The target is a DUF1643 domain-containing protein from Flavobacteriaceae.

Target sequence: MKYYCLPENDNEKRFALGIKGKRNLLCIALNPNTANAEKLDGTTRNLERIARDNGYDGWLMTNLYPTRNPKGNNLLNEADEKLFWENIQSIDTLVSSKELNIKDVLLGWGDDIKAKPYFSPSIYAIYDRLNKHGLNYYAFRVNQSGNPSHPSPMTINTKYKSDEKIKLTEFDFHSYAKQFKPMNFQ

Starting minibinder: MLTPRERLEAFKDLYKEVVAENSDSKDPDFQAAKAKVKEVSDSINYDEPTDDDVDALEDAMDALTKAA

This is the structural model for those sequences.
Amino acid sequence: MKYYCLPENDNEKRFALGIKGKRNLLCIALNPNTANAEKLDGTTRNLERIARDNGYDGWLMTNLYPTRNPKGNNLLNEADEKLFWENIQSIDTLVSSKELNIKDVLLGWGDDIKAKPYFSPSIYAIYDRLNKHGLNYYAFRVNQSGNPSHPSPMTINTKYKSDEKIKLTEFDFHSYAKQFKPMNFQ
Amino acid sequence: MLTPRERLEAFKDLYKEVVAENSDSKDPDFQAAKAKVKEVSDSINYDEPTDDDVDALEDAMDALTKAA
């Protein structure tokens, strides 16, 4: 099976990955790992499960930053400004698509948003850019920190039974986003 | 929700998957994290697992997956 992947053949970055359906769930996670057009990884398989469990027949994984980090050391401390805004624009483009008709967004970046200086500002930028669309925001789980849980195997595979339905709950992104500030690229 | 015993078993299954996916790794941080998971797991009495056992294995597994 071949998955939608943007860009399709890039080992260094990924703006989006998924399967387009009639009712699509868009997820915003942290940054991409290994999944591509030919093969899912543990996190993207978990998103597929969450989408199915909540009545979506399509899903798209996006991230706060688009650089792949499969070995844990490919992320740089300095943000690439062009890449930062390309990522925000790609998410906005997906939610603007009449074909995809995205109404529902799963927030799932987890607790590691302080690991790089561009993650928290991406949250601010995404909230600011997407606010005009009237989207509904959800989490499948909220960590003790108040951050929406990441759908990684560490979380899903170790906290849920394999036959357990993983239900979405409303997440107040408006109140949550007040703690973040824009990125300064000067 | 999983019981403590079920969580410990899920961590063991995840450990096997992570190790298999990284069988060629020479990274000393990964090897140290792998050894730490095994050390923690070997110290657990699986007949009477405690919340502290789950927390310890979870911490070790988190470090392993980040080093992978």

All structures and binding effects described here were computed, not measured.

## Design 1: L2D, E6R

L2D with E6R was predicted to destabilize the complex severely. Binder loop residue L2 had packed against target T158, K159, Y160 and K161, while E6 in helix 1 grazed target K161. The variant had no reliable pose, perhaps because aspartate gave up nonpolar packing and arginine brought positive charge toward a lysine.

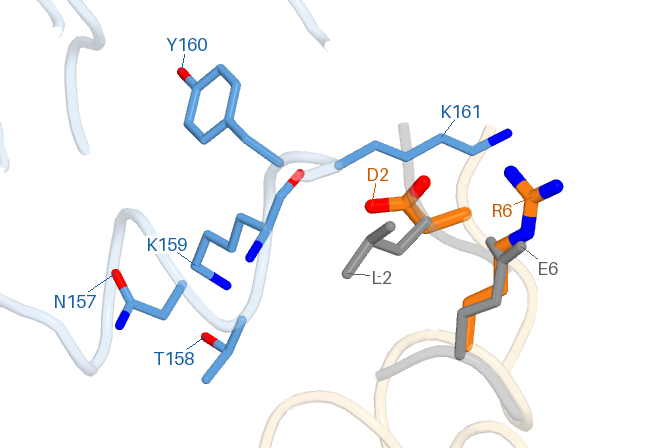
L2D and E6R overlaid on the earlier pose, with old side chains gray, new ones orange and target N157 to K161 blue. Dashes in these pictures mark polar contacts in a single prediction; the text goes by what most predictions agree on, which may be fewer bonds.

## Design 2: E6Q, R7D, E58R

With E6Q, R7D and E58R, the modelled interaction got much weaker. Binder R7 had hydrogen-bonded to the backbone of target T158, and E58 in helix 3 had formed a salt bridge with target K159. Aspartate cannot donate such a hydrogen bond and arginine would repel lysine, which may explain why no convincing pose emerged.

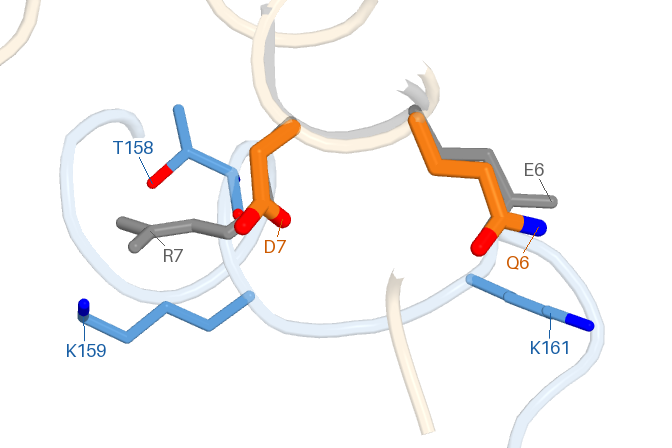
R7D and E6Q overlaid on the earlier pose, beside target T158, K159 and K161.

## Design 3: A10F, L14E, T65K

Combining A10F, L14E and T65K greatly weakened the modelled interaction. Binder A10 had rested on target T158, L14 on target P153 and M154, and T65 on that same methionine. The binder's placement became uncertain, plausibly because phenylalanine crowded a small space or the new charges suited this nonpolar patch poorly.

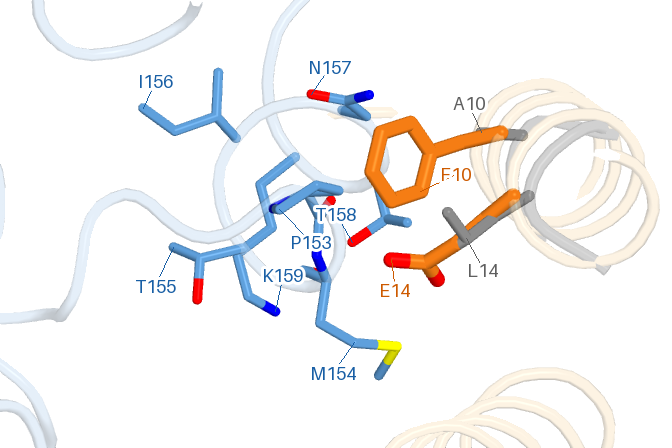
L14E and A10F overlaid on the earlier pose, with target P153 to K159.

## Design 4: M1D, R7N, T65L

A large destabilization was predicted for M1D, R7N and T65L. Binder M1 had only brushed target K159, K161 and E164, whereas R7 had bonded to target T158 and T65 had packed on target M154. Asparagine may be too short to replace arginine, but with three mutations and no dependable pose, the cause remained open.

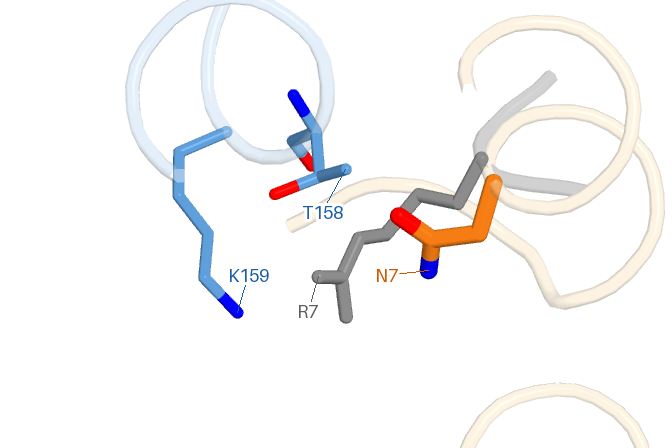
R7N near target T158 and K159.

## Design 5: L2Y, R7S, F11S

The modelled interaction became far weaker with L2Y, R7S and F11S. Binder F11, in helix 1, had lain across target M154 and T158, the threonine that binder L2 and R7 also touched. The two serines probably removed much of the surface covering that threonine, and the variant could not be placed reliably.

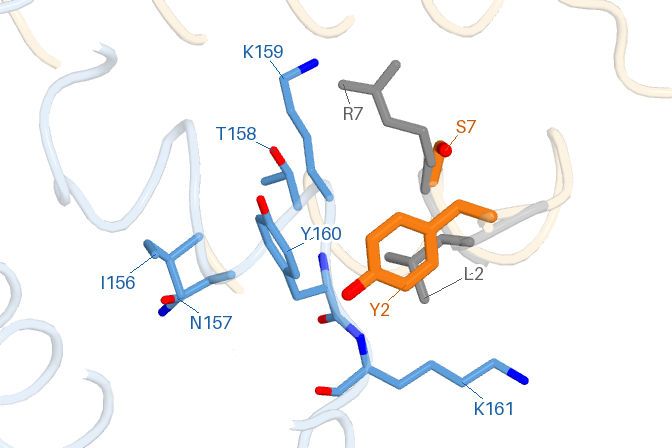
L2Y and R7S overlaid on the earlier pose, with target I156 to K161.

## Design 6: E6Y, F11Y

E6Y plus F11Y was predicted to destabilize the complex strongly. No trustworthy pose remained. The hydroxyl added at binder position 11 may have fitted poorly against target M154 and T158, though the new ring near target K161 could equally have been responsible. The starting sequence remained the best design so far.

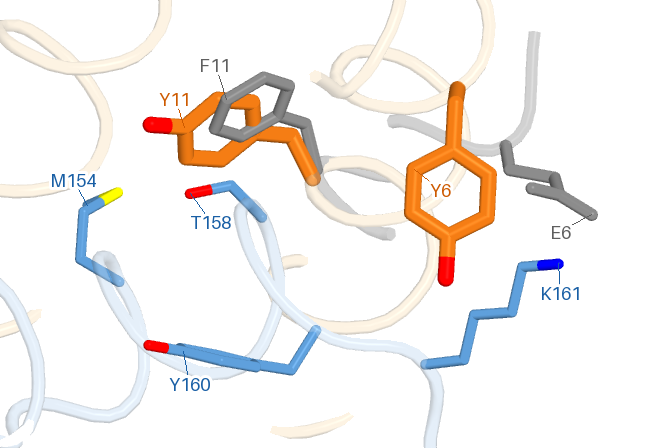
F11Y and E6Y with target M154, T158, Y160 and K161.

## Design 7: M1S, D51P

M1S with D51P was predicted to stabilize the complex. Binder S1 kept methionine's faint contacts with target K161 and E164, but no longer brushed K159. Binder position 51, in helix 3, had no persistent target contact before or after. A small polar residue may suit the charged surroundings of the N-terminus, but neither mutation was tested alone. Both were carried forward.

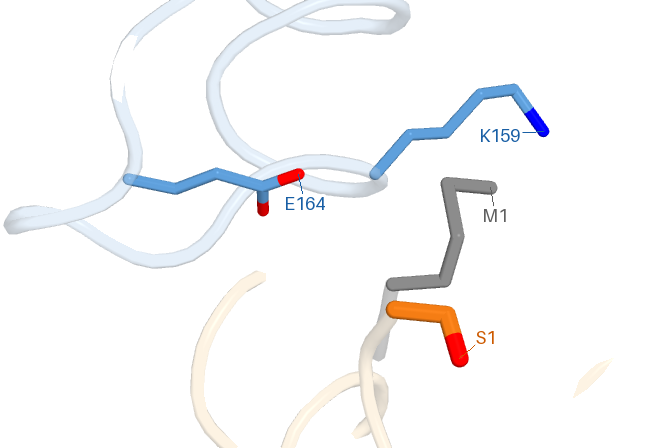
M1S near target K159 and E164.

## Design 8: L14M, D62A

The modelled interaction got weaker with L14M and D62A. Binder M14 packed against target P153 and M154 as leucine had, and position 62 in helix 3 still skimmed target M154. Branched leucine might fit better than flexible methionine, but the unchanged contacts offered no explanation.

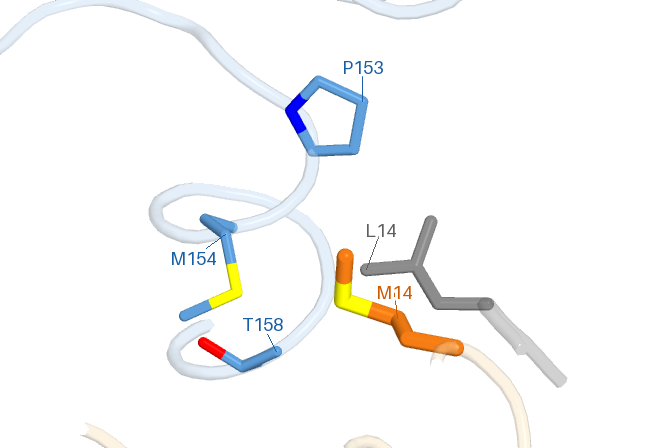
L14M with target P153, M154 and T158.

## Design 9: R7K, A63E

R7K and A63E made the modelled interaction much weaker. Binder A63, in helix 3, had made no lasting target contact, so the lack of a credible pose more likely traced to position 7. Lysine keeps the charge but may not reproduce arginine's hydrogen bond to the backbone of target T158.

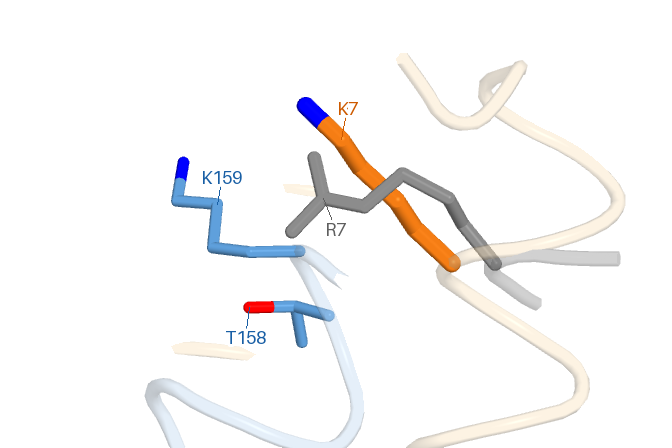
R7K beside target T158 and K159.

## Design 10: E48K, L57M

E48K and L57M strengthened the modelled interaction. Neither binder position, 48 in a loop or 57 in helix 3, consistently touched the target before or after, and binder L2 lost its packing on target T158. The contacts therefore did not explain the gain. Both mutations joined M1S and D51P in the best design so far.

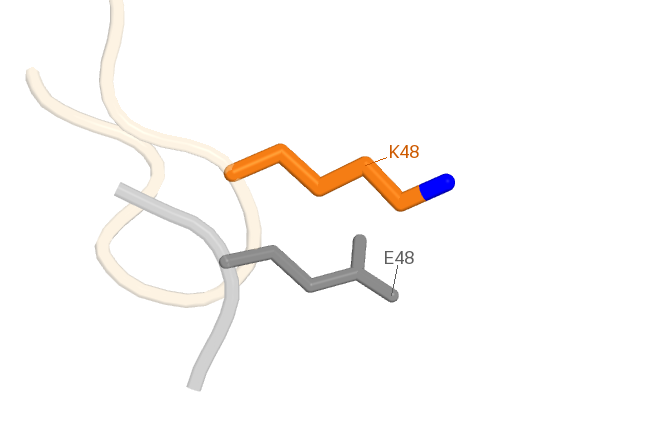
E48K, with no target residue close enough to show.

## Design 11: S1F, E6Y

For S1F with E6Y, the prediction was a far less stable complex. Binder F1 lost serine's light contacts with target K161 and E164, while Y6 packed against the target K161 that glutamate had only grazed. Added packing was thus not enough. E6Y also appeared in design 6, suggesting that a negative charge may suit this lysine better than a ring.

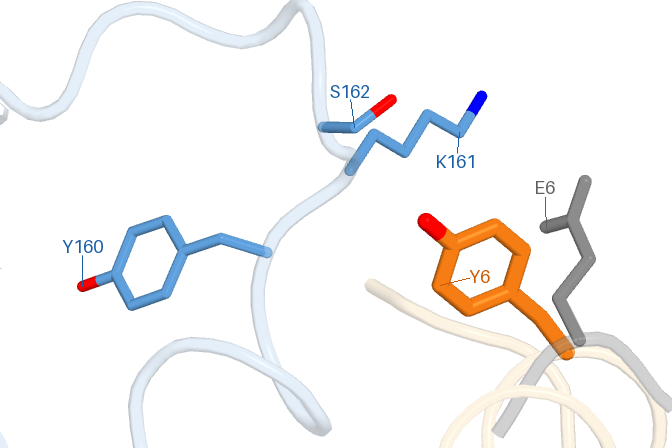
E6Y with target Y160, K161 and S162.

## Design 12: D13K, S41D, P49A

Together, D13K, S41D and P49A were predicted to stabilize the complex. These binder positions, in helix 1, helix 2 and a loop respectively, had no sustained target contact in either version. The salt bridge from binder E58 to target K159 disappeared, so any benefit was presumably indirect. All three mutations were kept.

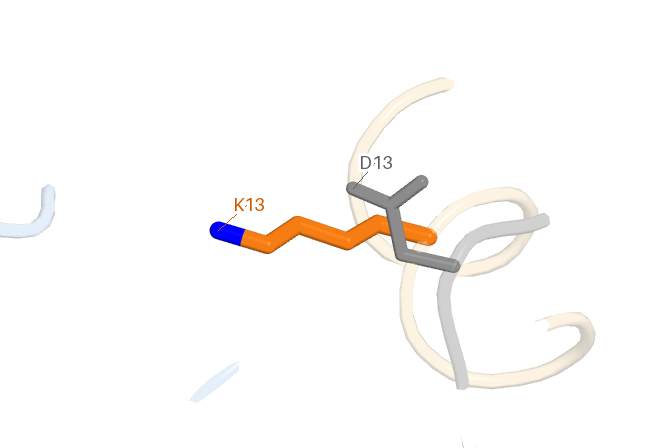
D13K, with no target residue near enough to draw.

## Design 13: D53S, T65D

D53S and T65D left the modelled interaction essentially unchanged. In binder helix 3, position 53 stayed off the interface, D65 packed on target M154 as threonine had, and E58 regained its salt bridge to target K159. That bridge seemed to count for little here, although opposing effects could have cancelled. Neither mutation was kept.

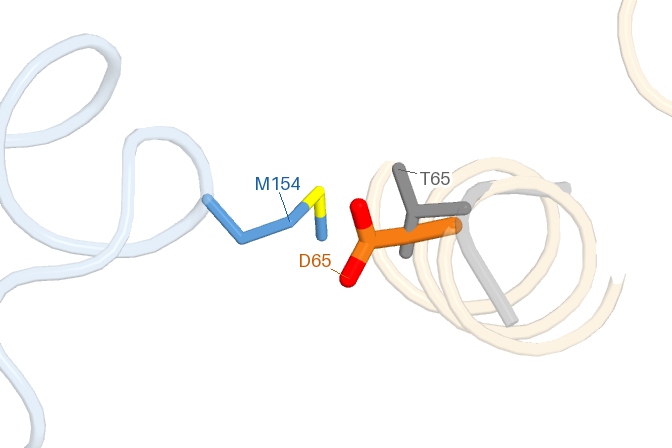
T65D beside target M154.

## Design 14: A10Q, M61L

A10Q with M61L was predicted to destabilize the complex sharply. Binder A10 had sat against target T158, and M61 in helix 3 against target M154. No clear binding pose survived. Glutamine may have been too large, like phenylalanine in design 3, or leucine may have lacked methionine's reach.

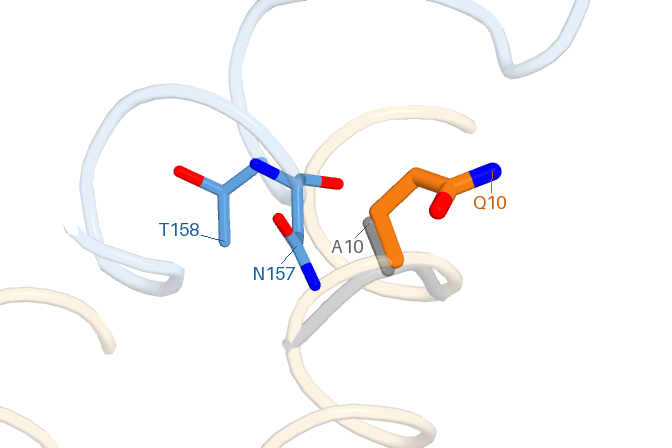
A10Q overlaid on the earlier pose, near target N157 and T158.

## Design 15: S1W, R7S

The modelled interaction got far weaker with S1W and R7S. In the best design so far, binder S1 hydrogen-bonded to target E164, while R7 bonded to the backbone of target T158 and packed on target K159 despite their like charges. A bulky tryptophan and a short serine probably could not preserve these contacts, and the pose became unreliable.

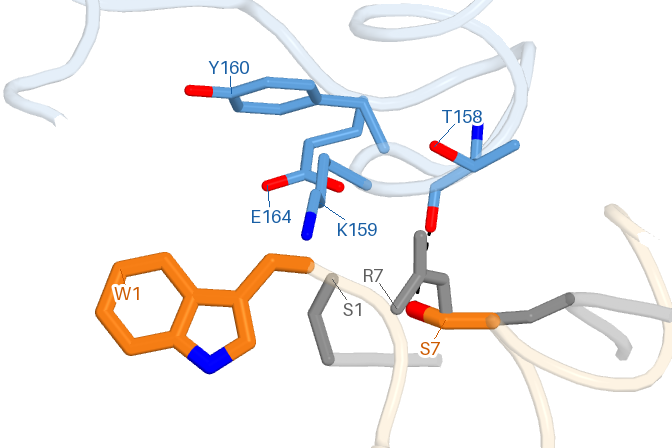
S1W and R7S with target T158, K159, Y160 and E164.

## What the predictions favor

Design 12 was the best overall, with a much stronger modelled interaction than the starting design. It carried M1S, D13K, S41D, E48K, P49A, D51P and L57M.

Final sequence: SLTPRERLEAFKKLYKEVVAENSDSKDPDFQAAKAKVKEVDDSINYDKATPDDVDAMEDAMDALTKAA

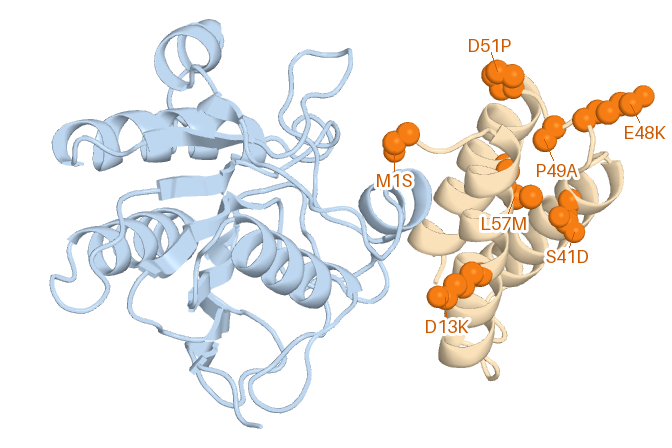
The final complex, with the target pale blue, the binder pale orange and side chains changed from the start as orange spheres.

The predictions favor nonpolar binder side chains over target P153, M154 and T158: a small A10, an aromatic F11, and L14 and M61. They also favor R7 for its hydrogen bond to the target T158 backbone, L2 against target K159 and K161, and a small polar residue at position 1 near target E164. Binder position 65 accepted threonine or aspartate against target M154.

The changes to avoid are replacing R7, even with lysine, enlarging A10, making positions 2, 11 or 14 more polar, and putting aromatic rings at positions 1 or 6. Since mutations always came in groups, each of these preferences is an inference. The predicted gains all came from leaving the central interface residues in place and changing positions at its edge or beyond.